Mutations in a minibinder against protein N-terminal glutamine amidohydrolase

Target, protein N-terminal glutamine amidohydrolase from Clupeocephala: MYEEGISPEFTAITPPRADCVYTSCYCEENVWKLCEHIQSQGTCSLDEVYAVFISNENKSIPIWRQKSSRGSEPVIWDYHVVLLHFNPQAQSFVYDLDTTLPFPCPADVYSREAFRSDGVLKPEFRRQVRDVGVFVFV

Starting binder: VSREKIRKAFEELLKEAQEVLKLYKKEKGKKFVSAIDFSEDSDGKVTFTFRTEDGVVKAEVEFSDDGNEIIIFIPAKKILKALKEKQ

Co-folded model of the target and the binder:
Amino acid sequence: MYEEGISPEFTAITPPRADCVYTSCYCEENVWKLCEHIQSQGTCSLDEVYAVFISNENKSIPIWRQKSSRGSEPVIWDYHVVLLHFNPQAQSFVYDLDTTLPFPCPADVYSREAFRSDGVLKPEFRRQVRDVGVFVFV
Amino acid sequence: VSREKIRKAFEELLKEAQEVLKLYKKEKGKKFVSAIDFSEDSDGKVTFTFRTEDGVVKAEVEFSDDGNEIIIFIPAKKILKALKEKQ
Repeated sequence: MYEEGISPEFTAITPPRADCVYTSCYCEENVWKLCEHIQSQGTCSLDEVYAVFISNENKSIPIWRQKSSRGSEPVIWDYHVVLLHFNPQAQSFVYDLDTTLPFPCPADVYSREAFRSDGVLKPEFRRQVRDVGVFVFV
Repeated sequence: VSREKIRKAFEELLKEAQEVLKLYKKEKGKKFVSAIDFSEDSDGKVTFTFRTEDGVVKAEVEFSDDGNEIIIFIPAKKILKALKEKQ
């Protein structure tokens, strides 16, 4: 039984992370392969699925909780691409093959953990992060 | 479909979105009516609409007052259609 209206039994729309096609630094191809899988297997309507590009004006976006990071440091991407599933129950899940967060990850958790607006960054870098805001959506 | 082709298609779309965002920040209060349109609701949620050769691509973004991130939502159907090439 669920109390907060947070998901009854959730079913991932992709293969388990270990079974996904993955090539480091080819995030757009990795996401395209996820979309191709969903289409071929019909795990949900494609109307519920989005590719999400994440960048900033300077093509230097810090993202935390990444496999290639050193310790707790962010990884600096010129851009990053993840998959978003927005189901009919208004729940959103992020599928990021490069994250150390769950696969899939609830979108509010991913946004908070991956995009730390008040992190300990260089002054010039911190201004860039704060200037965009922190929302994939809110 | 080759990796270079996929990467170029996504990079071109991202570049276009970044240019629109720069124009929006500089021309706040002006409405873009050319190939890209947008709307903003009371919660500060902004939706960009891109015109492509294959139709309209809807992208949704959210900004803070001094936001600097670019976040573009592209429907999976458009990704699969845009990257489909005959063998």

All structures and effects on binding were computed by prediction, not measured.

1. The binder was mutated from I to L at position 6 and L to Q at position 80. I6 had touched target E28, E29 and W32, and L80 target C35, E36, Q39 and L46. Predicted affinity decreased. The mutant could not be placed reliably; disturbing hydrophobic contacts in two helices may have been responsible.

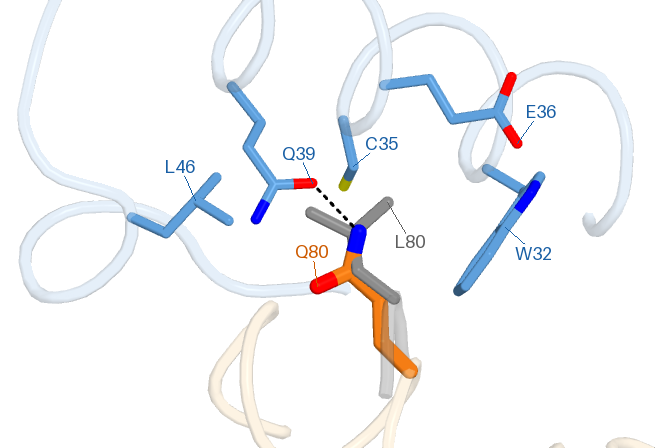
L to Q at position 80 (old side chain gray, new orange), with target W32, C35, E36, Q39 and L46 (blue). Dashes in these pictures mark polar contacts in a single prediction; the text counts only contacts that most of the models share.

2. Next came G to A at position 67, which had no stable contact, and L to E at position 83, which lay against target W32. The pair was predicted to be harmless. The binder shifted, A67 grazed target V138 and E83 still met W32, presumably through its aliphatic stem. The parent was retained.

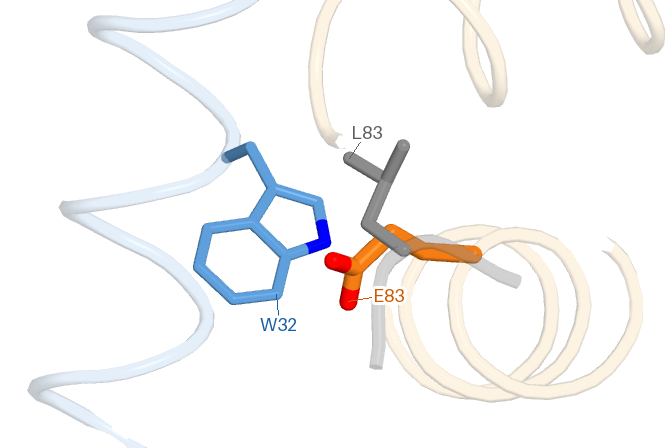
L to E at position 83, with target W32.

3. L to I at position 14 altered a first-helix residue touching target F53, S55 and Y79. Predicted affinity was essentially unchanged, and the parent stayed. I14 reached only F53, but contacts gained elsewhere as the binder moved may have compensated.

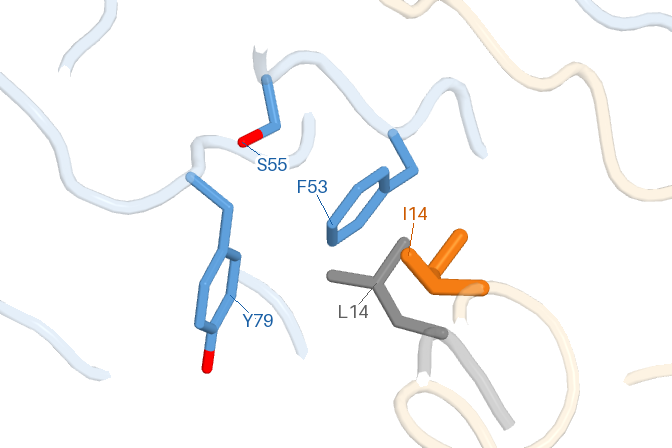
L to I at position 14, with target F53, S55 and Y79.

4. L to Q at position 14 was combined with Q to L at position 18. L14 had touched target F53, S55 and Y79, while Q18 met target K59 and hydrogen-bonded to the N56 backbone. Predicted affinity increased, making this the parent. Q14 retained F53 and Y79, reached K59, and hydrogen-bonded to S55 and the target D78 backbone; L18 rested against N56 and K59. An amide plausibly suited this partly polar pocket, although neither mutation was tested alone.

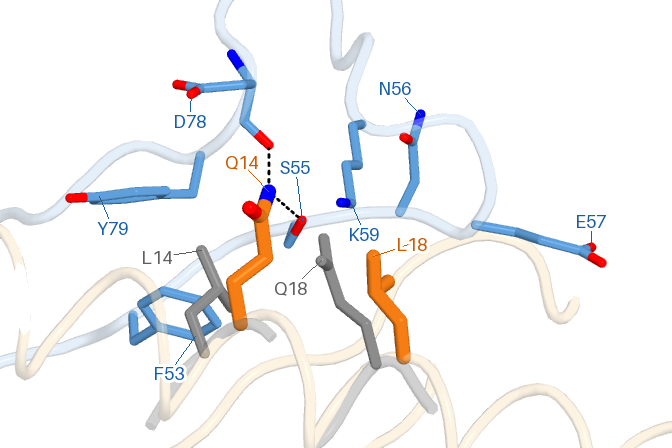
L to Q at position 14 and Q to L at position 18, old binder superposed on the new pose, with target F53, S55, N56, E57, K59, D78 and Y79.

5. In the second helix, I to L at position 79 replaced a residue contacting target A51. The modelled interaction got stronger, and the mutation was carried forward. The binder shifted and L79 met target W32 instead, perhaps because branching farther from the backbone fitted the indole ring better.

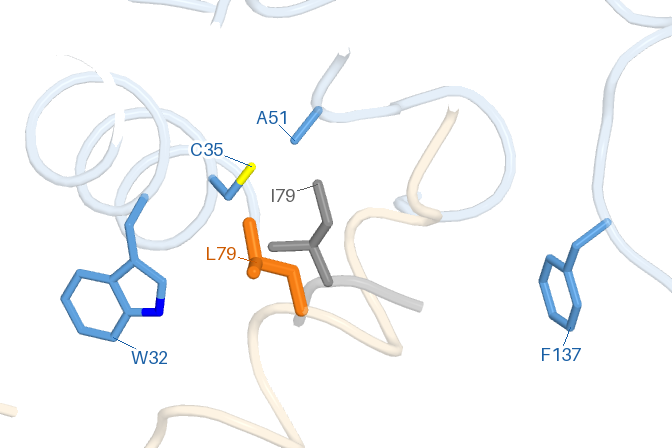
I to L at position 79, with target W32, C35, A51 and F137.

6. E to K at position 40 and V to F at position 57 changed strand residues without persistent target contacts. Predicted affinity fell sharply. K40 remained unengaged and F57 reached target L84, but the binder moved and its R7 lost target C25, Y26 and E28. The added bulk or the charge reversal may have unseated the first helix.

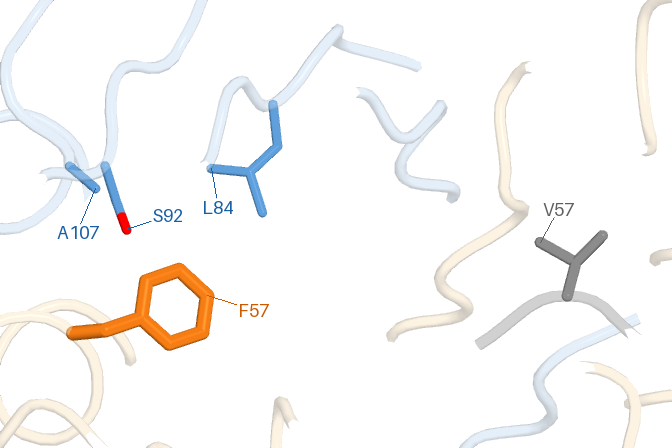
V to F at position 57, old binder superposed on the new pose, with target L84, S92 and A107.

7. G to S at position 29 affected a loop residue that did not engage the target. It was predicted to be harmless but was not adopted. Although the pose shifted, S29 also stayed clear of the target, probably explaining the tolerance.

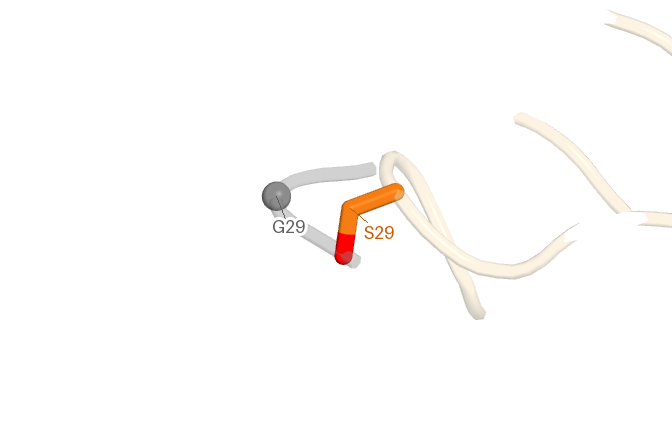
G to S at position 29, with no target residue close enough to draw.

8. This trial paired E to P at position 60, which had touched target F135, with E to L at position 69, which had touched target I61. Predicted affinity was higher, and the mutant became the parent. P60 met target V129 and V132, L69 settled among target I54, N56, F115 and V120, and binder D65 gained a backbone hydrogen bond to target G119. These largely nonpolar patches likely preferred hydrocarbon to carboxylate, though each mutation's share was unknown.

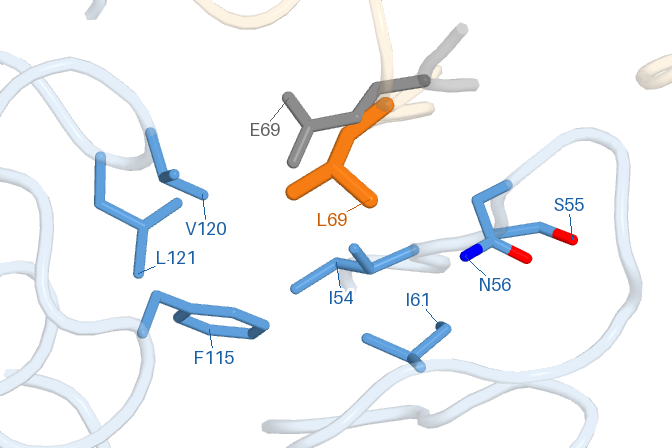
E to L at position 69, with target I54, S55, N56, I61, F115, V120 and L121.

9. F to V at position 73 shortened a fourth-strand residue touching target Y50, V52, L84, F125 and V129. The mutation was expected to reduce affinity. V73 retained only Y50 and the binder shifted, suggesting that valine was too small for this hydrophobic pocket.

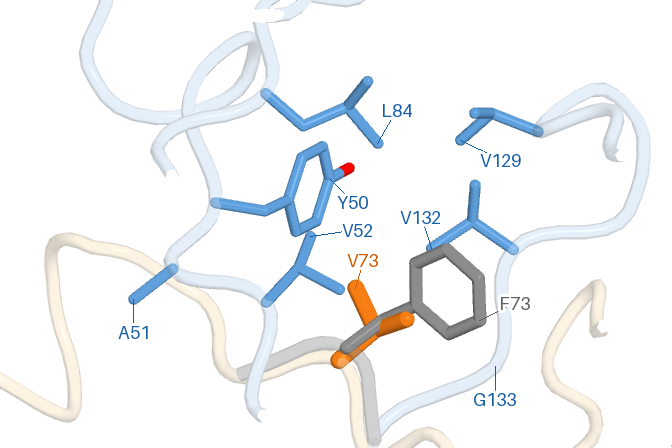
F to V at position 73, with target Y50, A51, V52, L84, V129, V132 and G133.

10. K to R at position 45 accompanied P to K at position 75. K45 had touched target Q128 and V132 and formed a salt bridge with D131; P75 lay against target Y50. The modelled interaction got much weaker. R45 disengaged, while K75 kept Y50, reached target R130 and D131, and bonded to the latter's backbone. The accompanying shift, which cost binder R3 its hydrogen bond to target T23, may have outweighed these gains.

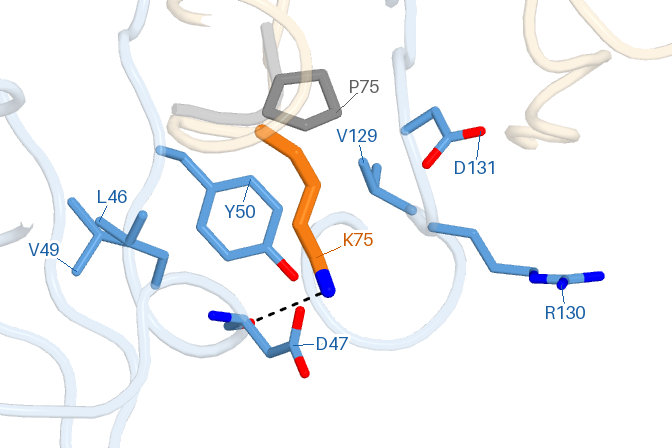
P to K at position 75, with target L46, D47, V49, Y50, V129, R130 and D131.

11. The mutations were K to R at position 25, salt-bridged to target E57, and K to N at position 30, which lacked lasting contacts. Predicted affinity hardly moved, so the parent stood. R25 preserved the bridge and N30 remained free, consistent with either positive side chain serving at position 25.

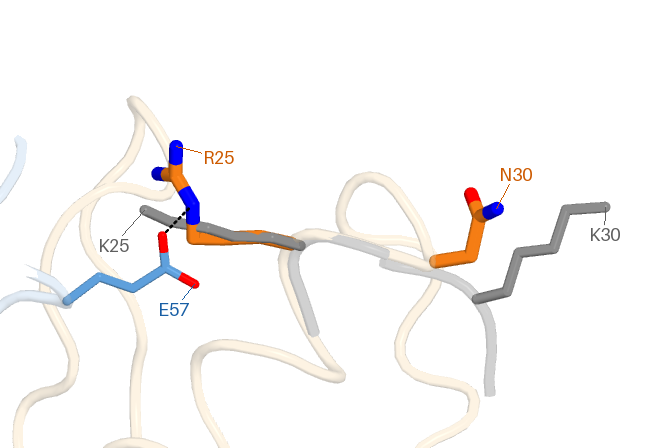
K to R at position 25 and K to N at position 30, with target E57.

12. A to E at position 76 was tested with L to M at position 80. A76 had touched target C35 and V49, bonding to the V49 backbone, and L80 target W32, C35, E36 and Q39. The pair was predicted to be harmful. E76 kept alanine's contacts and added target L46, whereas M80 lost Q39. A charge in nonpolar surroundings, or methionine's greater flexibility, could have accounted for this.

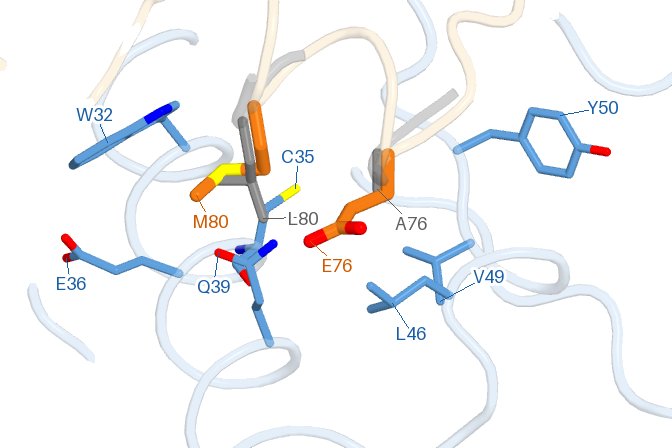
A to E at position 76 and L to M at position 80, with target W32, C35, E36, Q39, L46, V49 and Y50.

13. D to G at position 66 removed a loop side chain with no regular target partner. Predicted affinity was far lower. G66 only brushed target N58, and in the shifted pose binder R3 lost target T23 and binder Q14 lost target Y79. Local contacts did not explain this; glycine may have loosened the loop bearing binder D65 and L69.

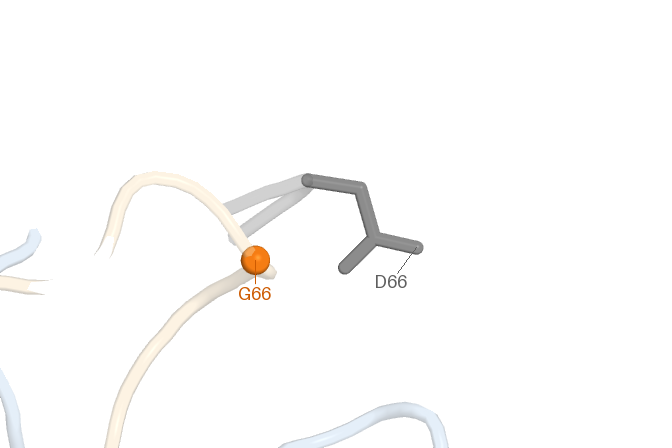
D to G at position 66, old binder superposed on the new pose, with no target residue close enough to draw.

14. In the same loop, S to Y at position 64 replaced a residue lightly touching target G119 and V120. Predicted affinity decreased greatly. Y64 met target F137 instead, and binder P60 left target V129 and V132. The ring was probably too large for the original arrangement.

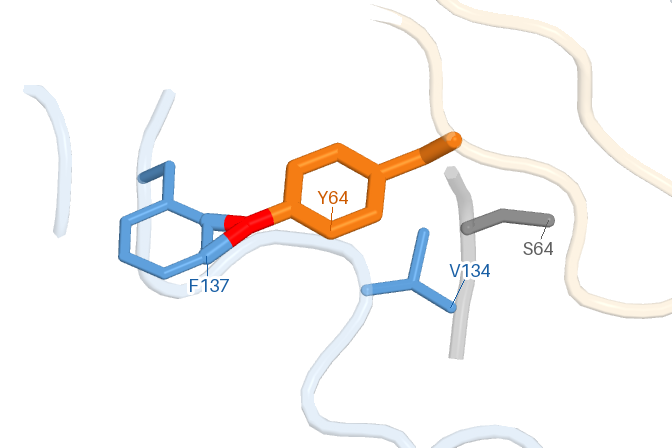
S to Y at position 64, old binder superposed on the new pose, with target V134 and F137.

15. F to Y at position 10 was joined by K to E at position 45. F10 had touched target E28, F53, Y79 and V81, and K45 target Q128, V132 and, through its salt bridge, D131. The modelled interaction stayed about as strong, and the parent was kept. Y10 preserved the ring's contacts, while E45 merely skimmed Q128, suggesting that the bridge was dispensable.

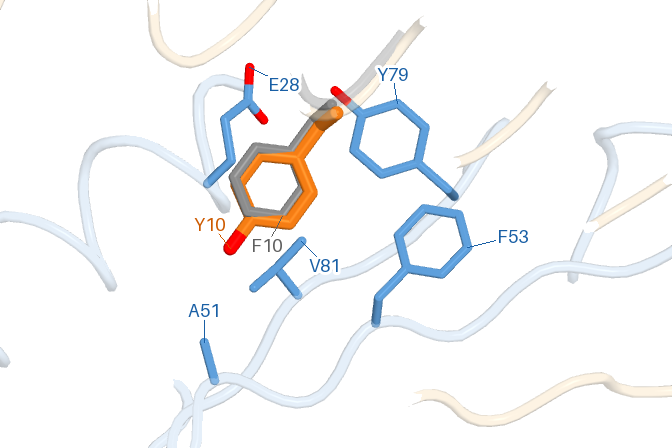
F to Y at position 10, with target E28, A51, F53, Y79 and V81.

16. L to F at position 18, beside target K59, was combined with I to L at position 72, which lay against target F53 and bonded to its backbone. Together they were expected to reduce affinity substantially. L72 kept both interactions, F18 exchanged K59 for target S55, N56 and E57, and binder L21 lost N56. Crowding of this polar loop was possible, but so was an effect of leucine's lower strand propensity.

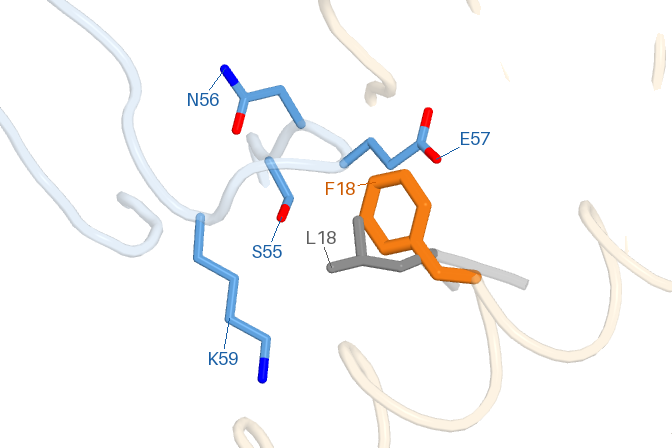
L to F at position 18, with target S55, N56, E57 and K59.

17. F to A at position 10 and L to N at position 18 replaced residues touching target E28, F53, Y79 and V81, and target K59, respectively. Predicted affinity dropped steeply. Neither new residue held a contact and the binder shifted, probably because the first helix had lost nonpolar support at both sites.

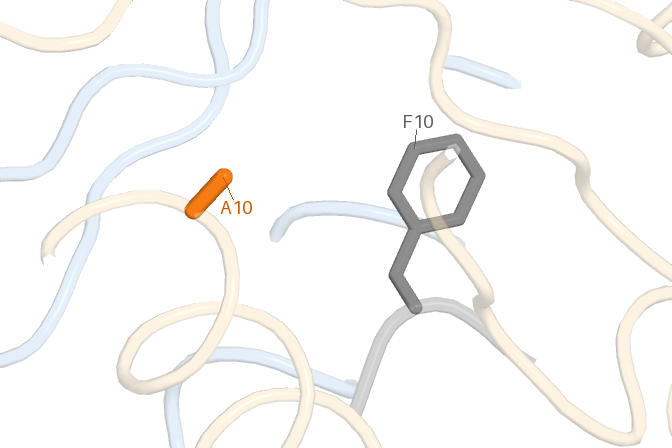
F to A at position 10, old binder superposed on the new pose, with no target residue close enough to draw.

The best design came from trial 8 and carried Q14, L18, P60, L69 and L79. Its interface was modelled confidently, and its predicted affinity was far higher than the starting binder's.

Final binder: VSREKIRKAFEELQKEALEVLKLYKKEKGKKFVSAIDFSEDSDGKVTFTFRTEDGVVKAPVEFSDDGNLIIIFIPAKKLLKALKEKQ

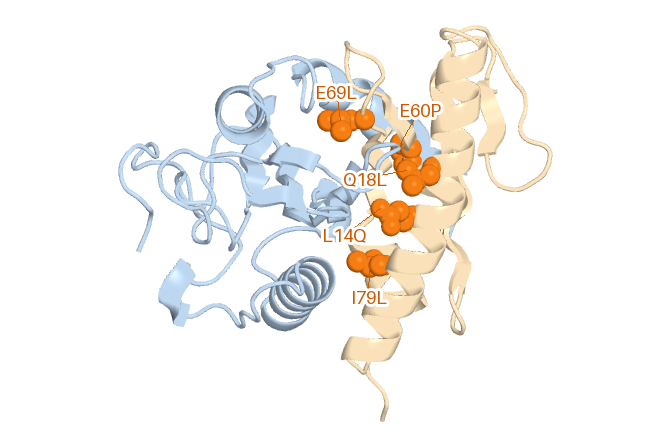
The final complex, with the target pale blue, the binder pale orange and side chains differing from the start as orange spheres.

The predictions favored a binder whose strand paired, through positions 70, 72 and 74, with the backbone of target S55, F53 and A51, with a large hydrophobic residue at 73 beside target V52, L84 and F125. In the first helix, they favored an aromatic ring at 10 against target F53 and Y79, and glutamine at 14 together with leucine at 18 by the target S55–K59 segment. Binder R3 and R7 supplied salt bridges to target E29 and E28. Leucine at 79 suited target W32, and nonpolar residues at 60 and 69 jointly suited the patches around target V129 and F115.

The predictions argued against valine at 73, tyrosine at 64 and glycine at 66. Paired mutations also suggested caution about replacing L18, P75, A76 or L80, or adding bulk at 57, without isolating any of these. New local contacts did not improve predicted affinity when the binder's pose shifted enough to break its first-helix hydrogen bonds.